Biochemist: The target is a DUF7344 domain-containing protein from Haladaptatus: MGNDSEDILYEILLDTSLDDDVYRALSSTPRRYTLYTLLEWDRISLDELADVLTGWLYASEYRMATAEDREQLLAELQRQHIRMLRKSGLVDYDPREELLVKPEFSPSVTRLLHWALKNEYGN

The starting antibody Fv, numbered sequentially along each chain, is: VH: EVQLVQSGAEVKKPGSSVKVSCKASGYTYALETSHWVRQAPGQGLEWIGEIFLDDGDTKYNQKFKDRATLTVDKSTSTAYMELSSLRSEDTAVYYCARELLSIFNPTEEVWGQGTLVTVSS VL: DIQMTQSPSSVSASVGDRVTITCKASQSIGNWLAWYQQKPGKSPKLLIYKASNLASGVPSRFSDSGSGTDFTLTISSLQPEDFATYFCQQDLINPWTFGGGTKVEIK

Predicted structure:
């Protein structure tokens, strides 16, 4: 009997019927933290998001983030992450305002994000 | 600093209902889940259910599903637990506990002071 | 439901003693185990979450070892304020389920 934490995680997720695109969106740390930010603030500009994620993603590293780190993250957000989040239905994006907005999440999405956020801490 | 204050002790007759409140003070969090747990005198802890403050979604311990009702008033940050068809075995201290999740801080868990519900004939 | 079996039900100890408390889950819970301390007339207080993480303000003399089904809470050097009842709890799958408690008493 193979018993590991991934088997237990699968049991929790069997109670949800979520699109594969949702799981793909959640496979990336920047995309997960984008969603956590939206859960707390409902909306965020792309520029402000880059600041928040740069601070968070580099806080655990034994160094300060540089302007180059921020510019690279901003480029990754623009090039791929926003598209992935929009495709999954997890973010509404206004390119004129460069504004990310939280859509209404289903209870299944909310529970998955709740579990994911709990799992980010305490490792 | 978040604090949870519960409503006062209650004495109830068998067959009646009780509704316990749990009011939070503090800041907005990404996700807030209110849990209800009871402890009969001299006994262990028993989970009743949970409710998400954001959308009111609930899950119940199957033992209580037909008698317990969890609700929230998001505007006052107050969670409620109602237990109906009370029996002497429901005599316990009822606790609310709140899981508070934020992108910027580790998971926090805060407990109310407890509400004694005594069911006696 | 996941049953949590805790032992011993009580232990008598002196200040400075090393105290161990065990908790067994009826099926694997990975690392989704918490430990609580409860003093008479008070609500439970979270000590340890996700098996190895001390909650804020909890002294380092508290620790957990184990994963999967078998977990052990250790108090490395018991202090006067540690006399209390201790519960393990799994929060992997609803319902939350708790161990029966271990009362740590002055010898």
């Amino acid at each position: 009997m193979g018993n590991d934490s991934e088997d237990i995680l699968y049991e929790i997720l069997l109670d949800t019927s979520l699109d594969d695109d949702v799981y793909r969106a959640l496979s990336s740390t920047p995309r997960r933290y984008t969603l956590y930010t939206l859960l707390e603030w409902d909306r965020i500009s792309l520029d402000e998001l880059a600041d928040v994620l740069t601070g968070w993603l580099y806080a655990s590293e034994y160094r300060m983030a540089t302007a180059e780190d921020r510019e690279q993250l901003l480029a990754e957000l623009q090039r791929q992450h926003i598209r992935m989040l929009r495709k999954s239905g997890l973010v509404d994006y206004d390119p004129r305002e460069e504004l990310l907005v939280k859509p209404e999440f289903s209870p299944s999405v909310t529970r998955l994000l709740h579990w994911a956020l709990k799992n980010e801490y305490g490792n | 600093e978040v604090q949870l204050v519960q409503s006062g002790a209650e004495v109830k007759k068998p067959g009646s209902s009780v509704k316990v409140s749990c009011k939070a003070s503090g800041y907005t969090y990404a996700l807030e889940t209110s849990h209800w747990v009871r402890q009969a005198p001299g006994q262990g802890l028993e989970w009743i259910g949970e409710i998400f403050l954001d959308d009111g979604d609930t899950k119940y311990n199957q033992k209580f599903k037909d008698r317990a009702t969890l609700t929230v008033d998001k505007s006052t940050s107050t969670a409620y637990m109602e237990l109906s068809s009370l029996r002497s075995e429901d005599t316990a201290v009822y606790y609310c506990a709140r899981e508070l999740l934020s992108i910027f801080n580790p998971t926090e868990e805060v407990w109310g002071q407890g509400t004694l519900v005594t069911v006696s004939s | 439901d996941i049953q949590m079996t805790q032992s011993p039900s009580s232990v008598s100890a002196s200040v400075g003693d090393r105290v161990t408390i065990t908790c067994k889950a009826s099926q694997s819970i990975g690392n989704w185990l918490a430990w609580y301390q409860q003093k008479p007339g008070k609500s439970p207080k979270l000590l340890i979450y996700k098996a190895s993480n001390l909650a804020s303000g909890v002294p380092s003399r508290f620790s957990d070892s184990g994963s999967g089904t078998d977990f052990t809470l250790t108090i490395s050097s018991l202090q006067p304020e540690d006399f209390a009842t201790y519960f393990c709890q799994q929060d992997l799958i609803n319902p939350w389920t708790f161990g029966g408690g271990t009362k740590v008493e002055i010898k």

Structural biologist: All structures and binding effects discussed here are predicted rather than measured.

Biochemist: What does VH Leu31→Gly do in CDR-H1?

Structural biologist: The starting Fv has no reliable placement on the target, so Leu31's partners are unknown. The mutant ranks lower. Its placement is also uncertain, and the start remains our reference, the best design so far.

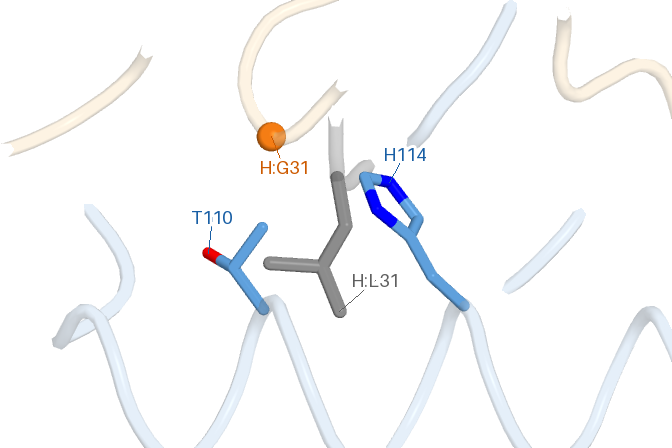
VH Leu31→Gly near target Thr110 and His114, with the old binder overlaid on the new pose, the old side chain gray, the new orange and target residues blue. Each close-up shows one of several predicted models, with close polar atoms joined by dashes; the text goes by what most predictions agree on, which may be fewer bonds.

Biochemist: And VL Ser28→Gln, in CDR-L1?

Structural biologist: Ser28 has no trustworthy contacts, and the longer glutamine is disfavored by the calculation. Without a settled pose, I cannot say why.

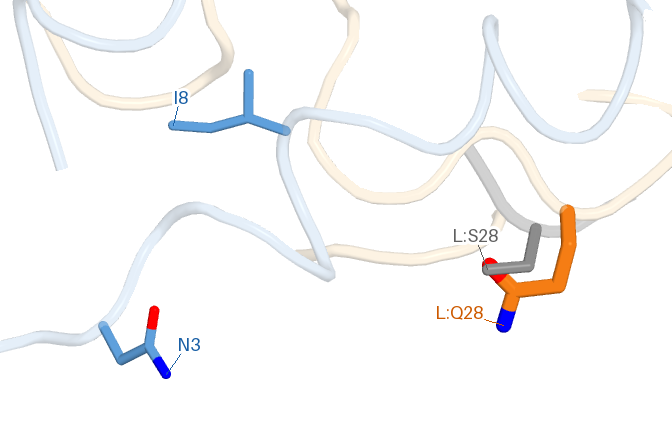
VL Ser28→Gln with target Asn3 and Ile8.

Biochemist: What about VH Phe104→Ala, in CDR-H3?

Structural biologist: The ring's partners are unclear at this stage. Removing it is predicted to diminish binding. Lost hydrophobic surface could be responsible, but the docking stays unresolved.

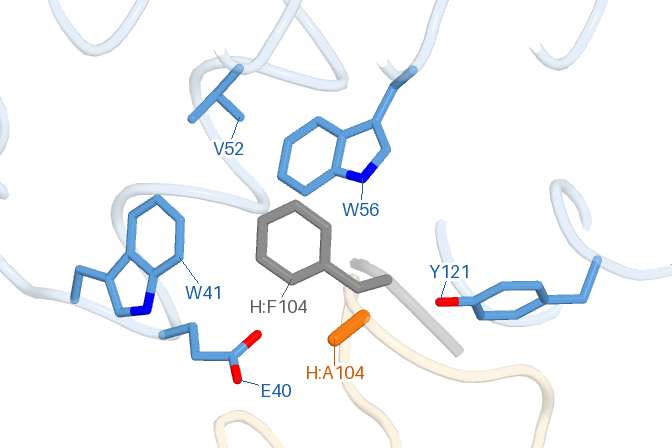
VH Phe104→Ala with target Glu40, Trp41, Val52 and Trp56.

Biochemist: How does VH Glu99→Ile fare in the same loop?

Structural biologist: I cannot assign the glutamate a partner here. Predicted affinity decreases when a hydrocarbon replaces the acid, though neither model is dependable enough to explain it.

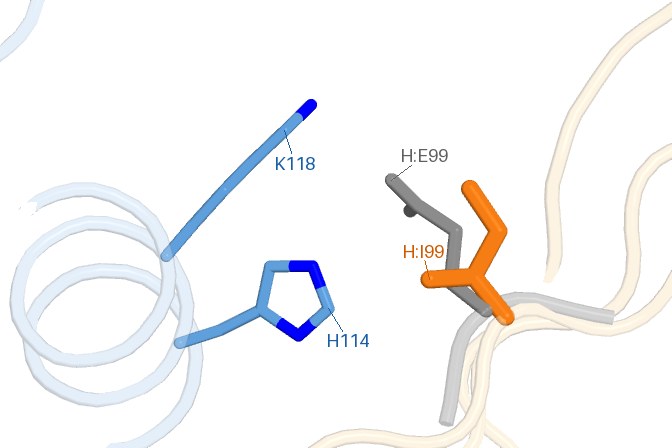
VH Glu99→Ile with target His114 and Lys118.

Biochemist: Suppose VH Phe52→Leu in CDR-H2 comes with VH Ile103→Asn in CDR-H3?

Structural biologist: Neither original residue is reliably positioned, and the double mutant ranks lower. It gives up an aromatic ring and makes a nonpolar position polar, but the pose stays doubtful and the effects cannot be separated.

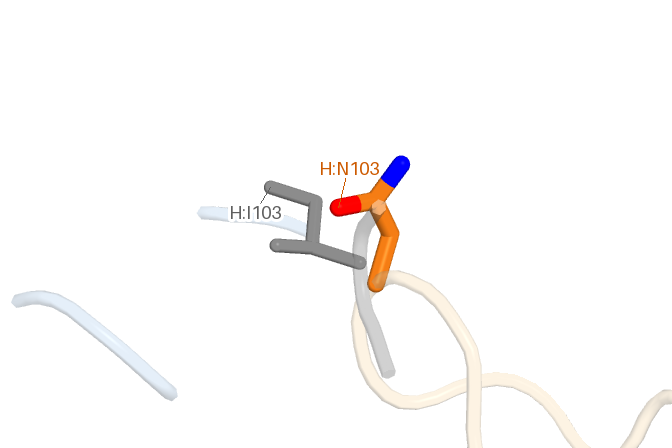
VH Ile103→Asn, with the old binder overlaid on the new pose and no target residue close enough to draw.

Biochemist: And VH Leu31→Asn with VL Asp91→Val, in CDR-L3?

Structural biologist: Again the original contacts are uncertain. The calculation disfavors the pair and offers no credible geometry for blaming either mutation. The start is still the reference.

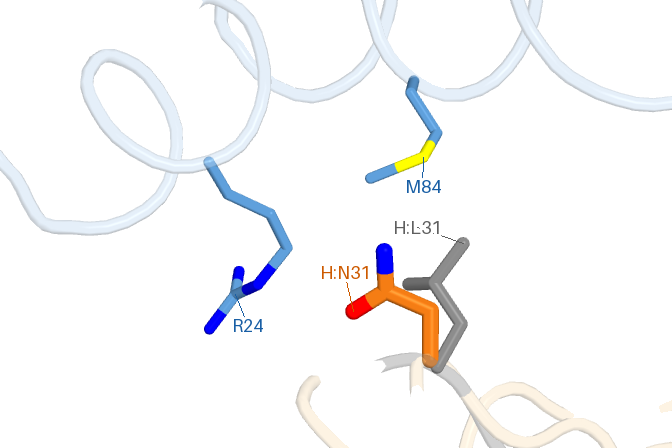
VH Leu31→Asn near target Arg24 and Met84, with the old binder overlaid on the new pose.

Biochemist: What happens with VH Thr107→Leu, in CDR-H3?

Structural biologist: Thr107 has no assignable partner. Leucine is predicted to boost binding greatly, and this mutant becomes the reference. The Fv now adopts a well-defined pose, with Leu107 against target Tyr121. A larger, nonpolar side chain probably suits that aromatic ring better than a small hydroxyl-bearing one.

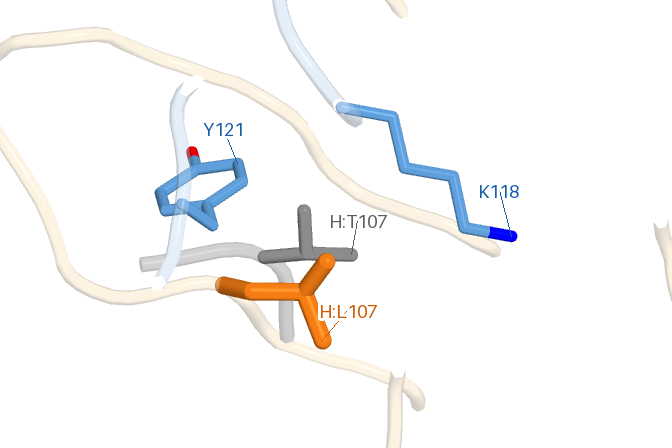
VH Thr107→Leu with target Lys118 and Tyr121.

Biochemist: From there, what does VH Ile103→Glu do?

Structural biologist: Ile103 nestles against target Tyr36, Thr37 and Trp56. With glutamate, predicted affinity decreases sharply. The pose becomes uncertain again, plausibly because burying a charge in this largely aromatic patch costs too much. Isoleucine stays.

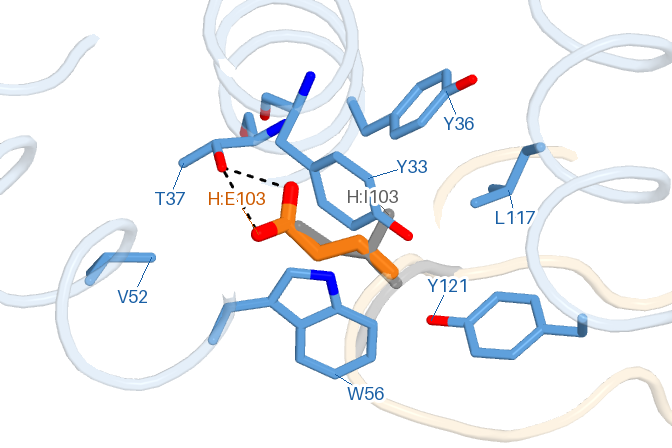
VH Ile103→Glu with target Tyr33, Tyr36, Thr37 and Trp56.

Biochemist: And next door, VH Ser102→Phe?

Structural biologist: Ser102 hydrogen-bonds to target Glu40 and, through its backbone, to target Tyr121. Phenylalanine is predicted to destabilize the complex. The backbone bond survives, but the bond to Glu40 goes. VH Ala30 also loses its backbone bond to Glu40, VH Phe104 its packing there, and VH Asn105 its backbone bond to Tyr121. The small serine, which we keep, seems to support a wider network.

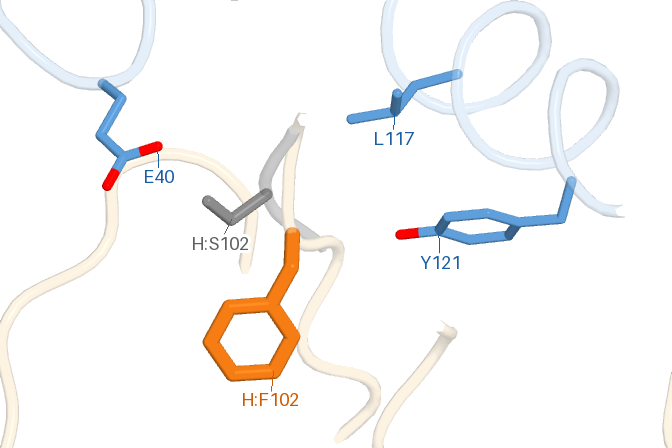
VH Ser102→Phe with target Glu40, Leu117 and Tyr121.

Biochemist: What about VL Asp91→Arg?

Structural biologist: Asp91 forms a salt bridge with target Lys118. The mutant ranks lower and can no longer be placed with confidence. Reversing the charge likely turns attraction into repulsion, and aspartate is retained.

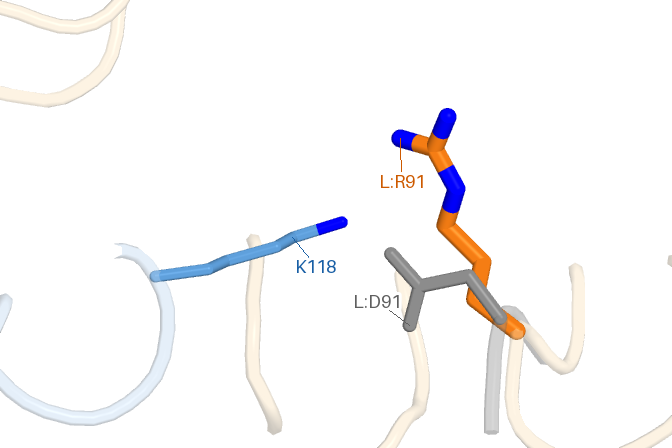
VL Asp91→Arg near target Lys118, with the mutant overlaid on the reference pose.

Biochemist: How about VH Thr33→Ile, in CDR-H1?

Structural biologist: Thr33 only grazes target His114. Isoleucine is favored by the calculation and joins the reference. It rests against the histidine ring, and that nonpolar contact apparently outweighs the loss of packing between VH Glu99 and target Lys118.

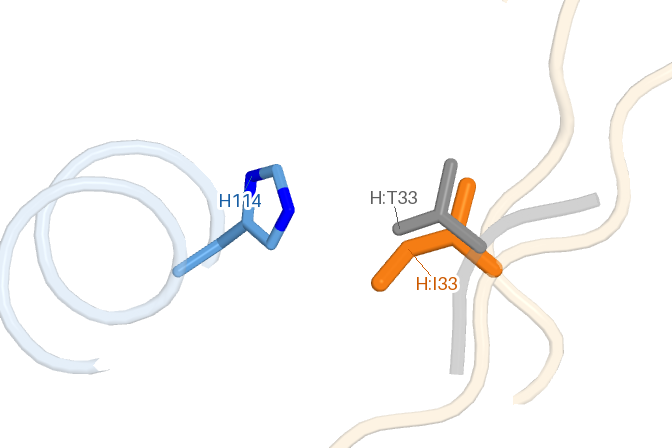
VH Thr33→Ile with target His114.

Biochemist: Back in CDR-H3, what does VH Asn105→Arg do?

Structural biologist: Asn105 uses its backbone to hydrogen-bond to target Tyr121. Predicted affinity increases, so arginine is carried forward. The same bond persists, while VH Ile103 gains contact with target Leu117 and VH Ala30 loses its backbone bond to target Glu40. The loop may settle differently, but no contact of the arginine side chain explains the gain.

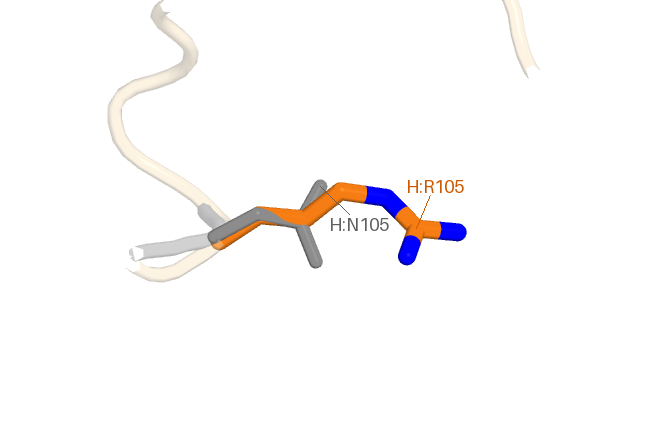
VH Asn105→Arg, with no target residue close enough to draw.

Biochemist: And VH Phe104→Leu together with VH Leu107→Tyr?

Structural biologist: Phe104 lies against target Glu40, Trp41, Val52 and Trp56, while Leu107 now touches target Lys118 and Tyr121. The pair is predicted to stabilize the complex, and both enter the reference. Leu104 keeps its predecessor's partners except Val52. Tyr107 preserves the packing and adds a hydrogen bond to Lys118. That bond may help, but neither mutation appears alone, so neither can take the credit.

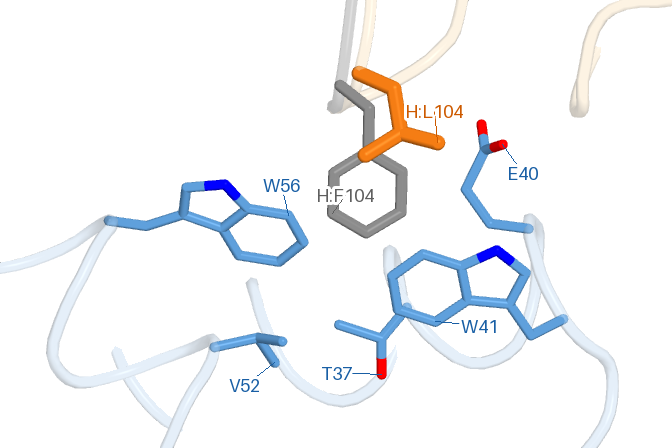
VH Phe104→Leu with target Glu40, Trp41, Val52 and Trp56.

Biochemist: What comes of VH Asp57→Leu, in CDR-H2?

Structural biologist: Asp57 touches target Pro107 and makes a salt bridge with target Arg111. Leucine is predicted to diminish binding. It contacts target Pro107, Thr110 and Arg111, but the bridge is gone. So are the salt bridge from VH Lys59 to target Asp15 and the contact of VH Leu31 with target Leu39. Extra packing apparently cannot repay those losses, and aspartate stays.

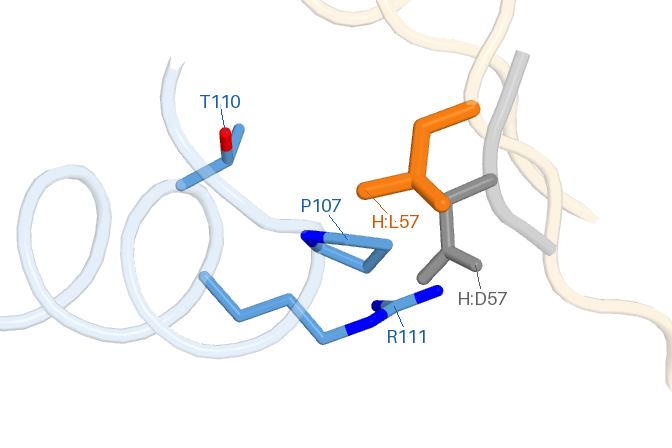
VH Asp57→Leu with target Pro107, Thr110 and Arg111.

Biochemist: How does VL Asp91→Glu compare?

Structural biologist: Asp91 still pairs with target Lys118. The mutant ranks about level with the reference, which is unchanged. Glutamate makes the same salt bridge, suggesting, alongside the arginine result, that charge matters more here than length.

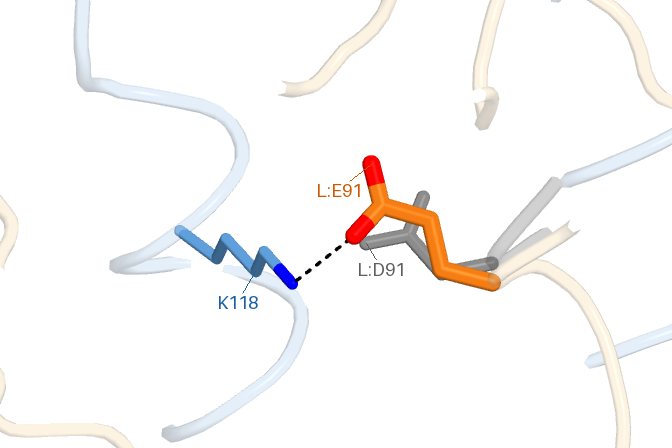
VL Asp91→Glu with target Lys118.

Biochemist: And its neighbor, VL Leu92→Tyr?

Structural biologist: Leu92 leans on target Ile8. Predicted affinity is essentially unchanged, so leucine remains. Tyrosine keeps that contact and also reaches target Asp4, but the added touch seems to bring no net benefit.

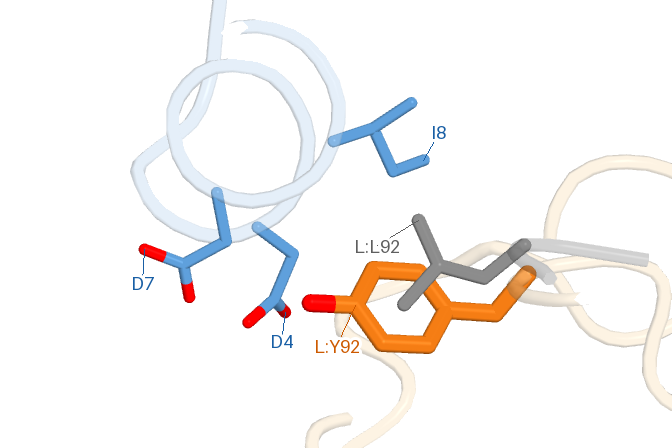
VL Leu92→Tyr with target Asp4, Asp7 and Ile8.

Biochemist: What about VH Ile33→Val?

Structural biologist: Ile33 sits against target His114. The calculation has no clear preference, and isoleucine is kept. Valine reaches the histidine too. Since valine is about the size of the original threonine, nonpolar character probably counts for more here than bulk.

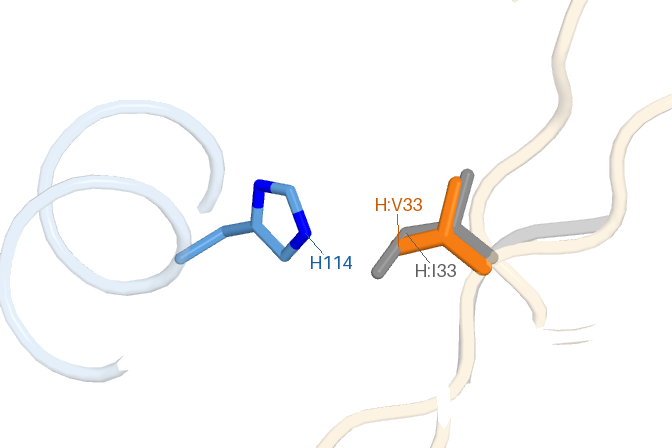
VH Ile33→Val with target His114.

Biochemist: Which design ranks highest overall?

Structural biologist: The one carrying VH Thr33→Ile, Phe104→Leu, Asn105→Arg and Thr107→Tyr, with VL unchanged. It ranks far above the start, and its interface is confidently predicted.

Its sequence is: VH: EVQLVQSGAEVKKPGSSVKVSCKASGYTYALEISHWVRQAPGQGLEWIGEIFLDDGDTKYNQKFKDRATLTVDKSTSTAYMELSSLRSEDTAVYYCARELLSILRPYEEVWGQGTLVTVSS VL: DIQMTQSPSSVSASVGDRVTITCKASQSIGNWLAWYQQKPGKSPKLLIYKASNLASGVPSRFSDSGSGTDFTLTISSLQPEDFATYFCQQDLINPWTFGGGTKVEIK

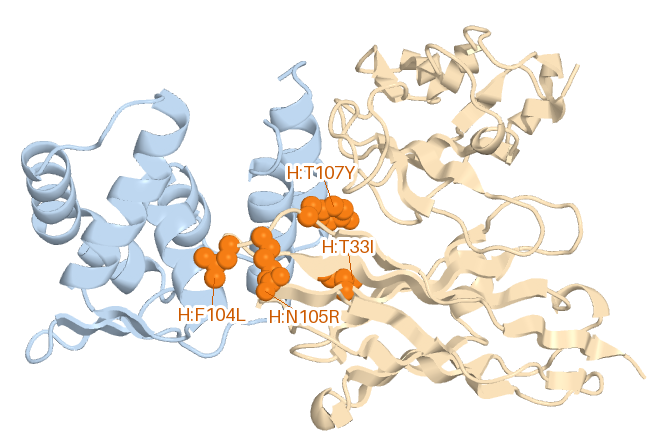
The whole final complex, with the target pale blue, the binder pale orange and side chains that differ from the start as orange spheres.

Biochemist: So what does this target want from a binder?

Structural biologist: The predictions favor a CDR-H3 that lays hydrophobic side chains on the target's aromatic residues. VH Ile103 meets target Tyr33, Tyr36 and Trp56, and VH Leu104 meets target Trp41 and Trp56. VH Leu101 and a leucine or tyrosine at VH 107 cover target Lys118 and Tyr121. Among them, VH 102 does better as a small hydrogen-bonding serine facing target Glu40.

Around target His114, the models favor isoleucine or valine at VH 33, alongside VH Leu31 and Phe52. VL Trp32 adds packing against target Ile8 and Trp115, though no mutant tests it.

They also favor acids facing the target's basic residues: VH Glu50 and Asp57 at Arg111, and VH Glu99 with either aspartate or glutamate at VL 91 at Lys118. They argue against a negative charge at VH 103, a bulky ring at VH 102, a positive charge at VL 91, and trading the salt bridge at VH 57 for hydrophobic contact.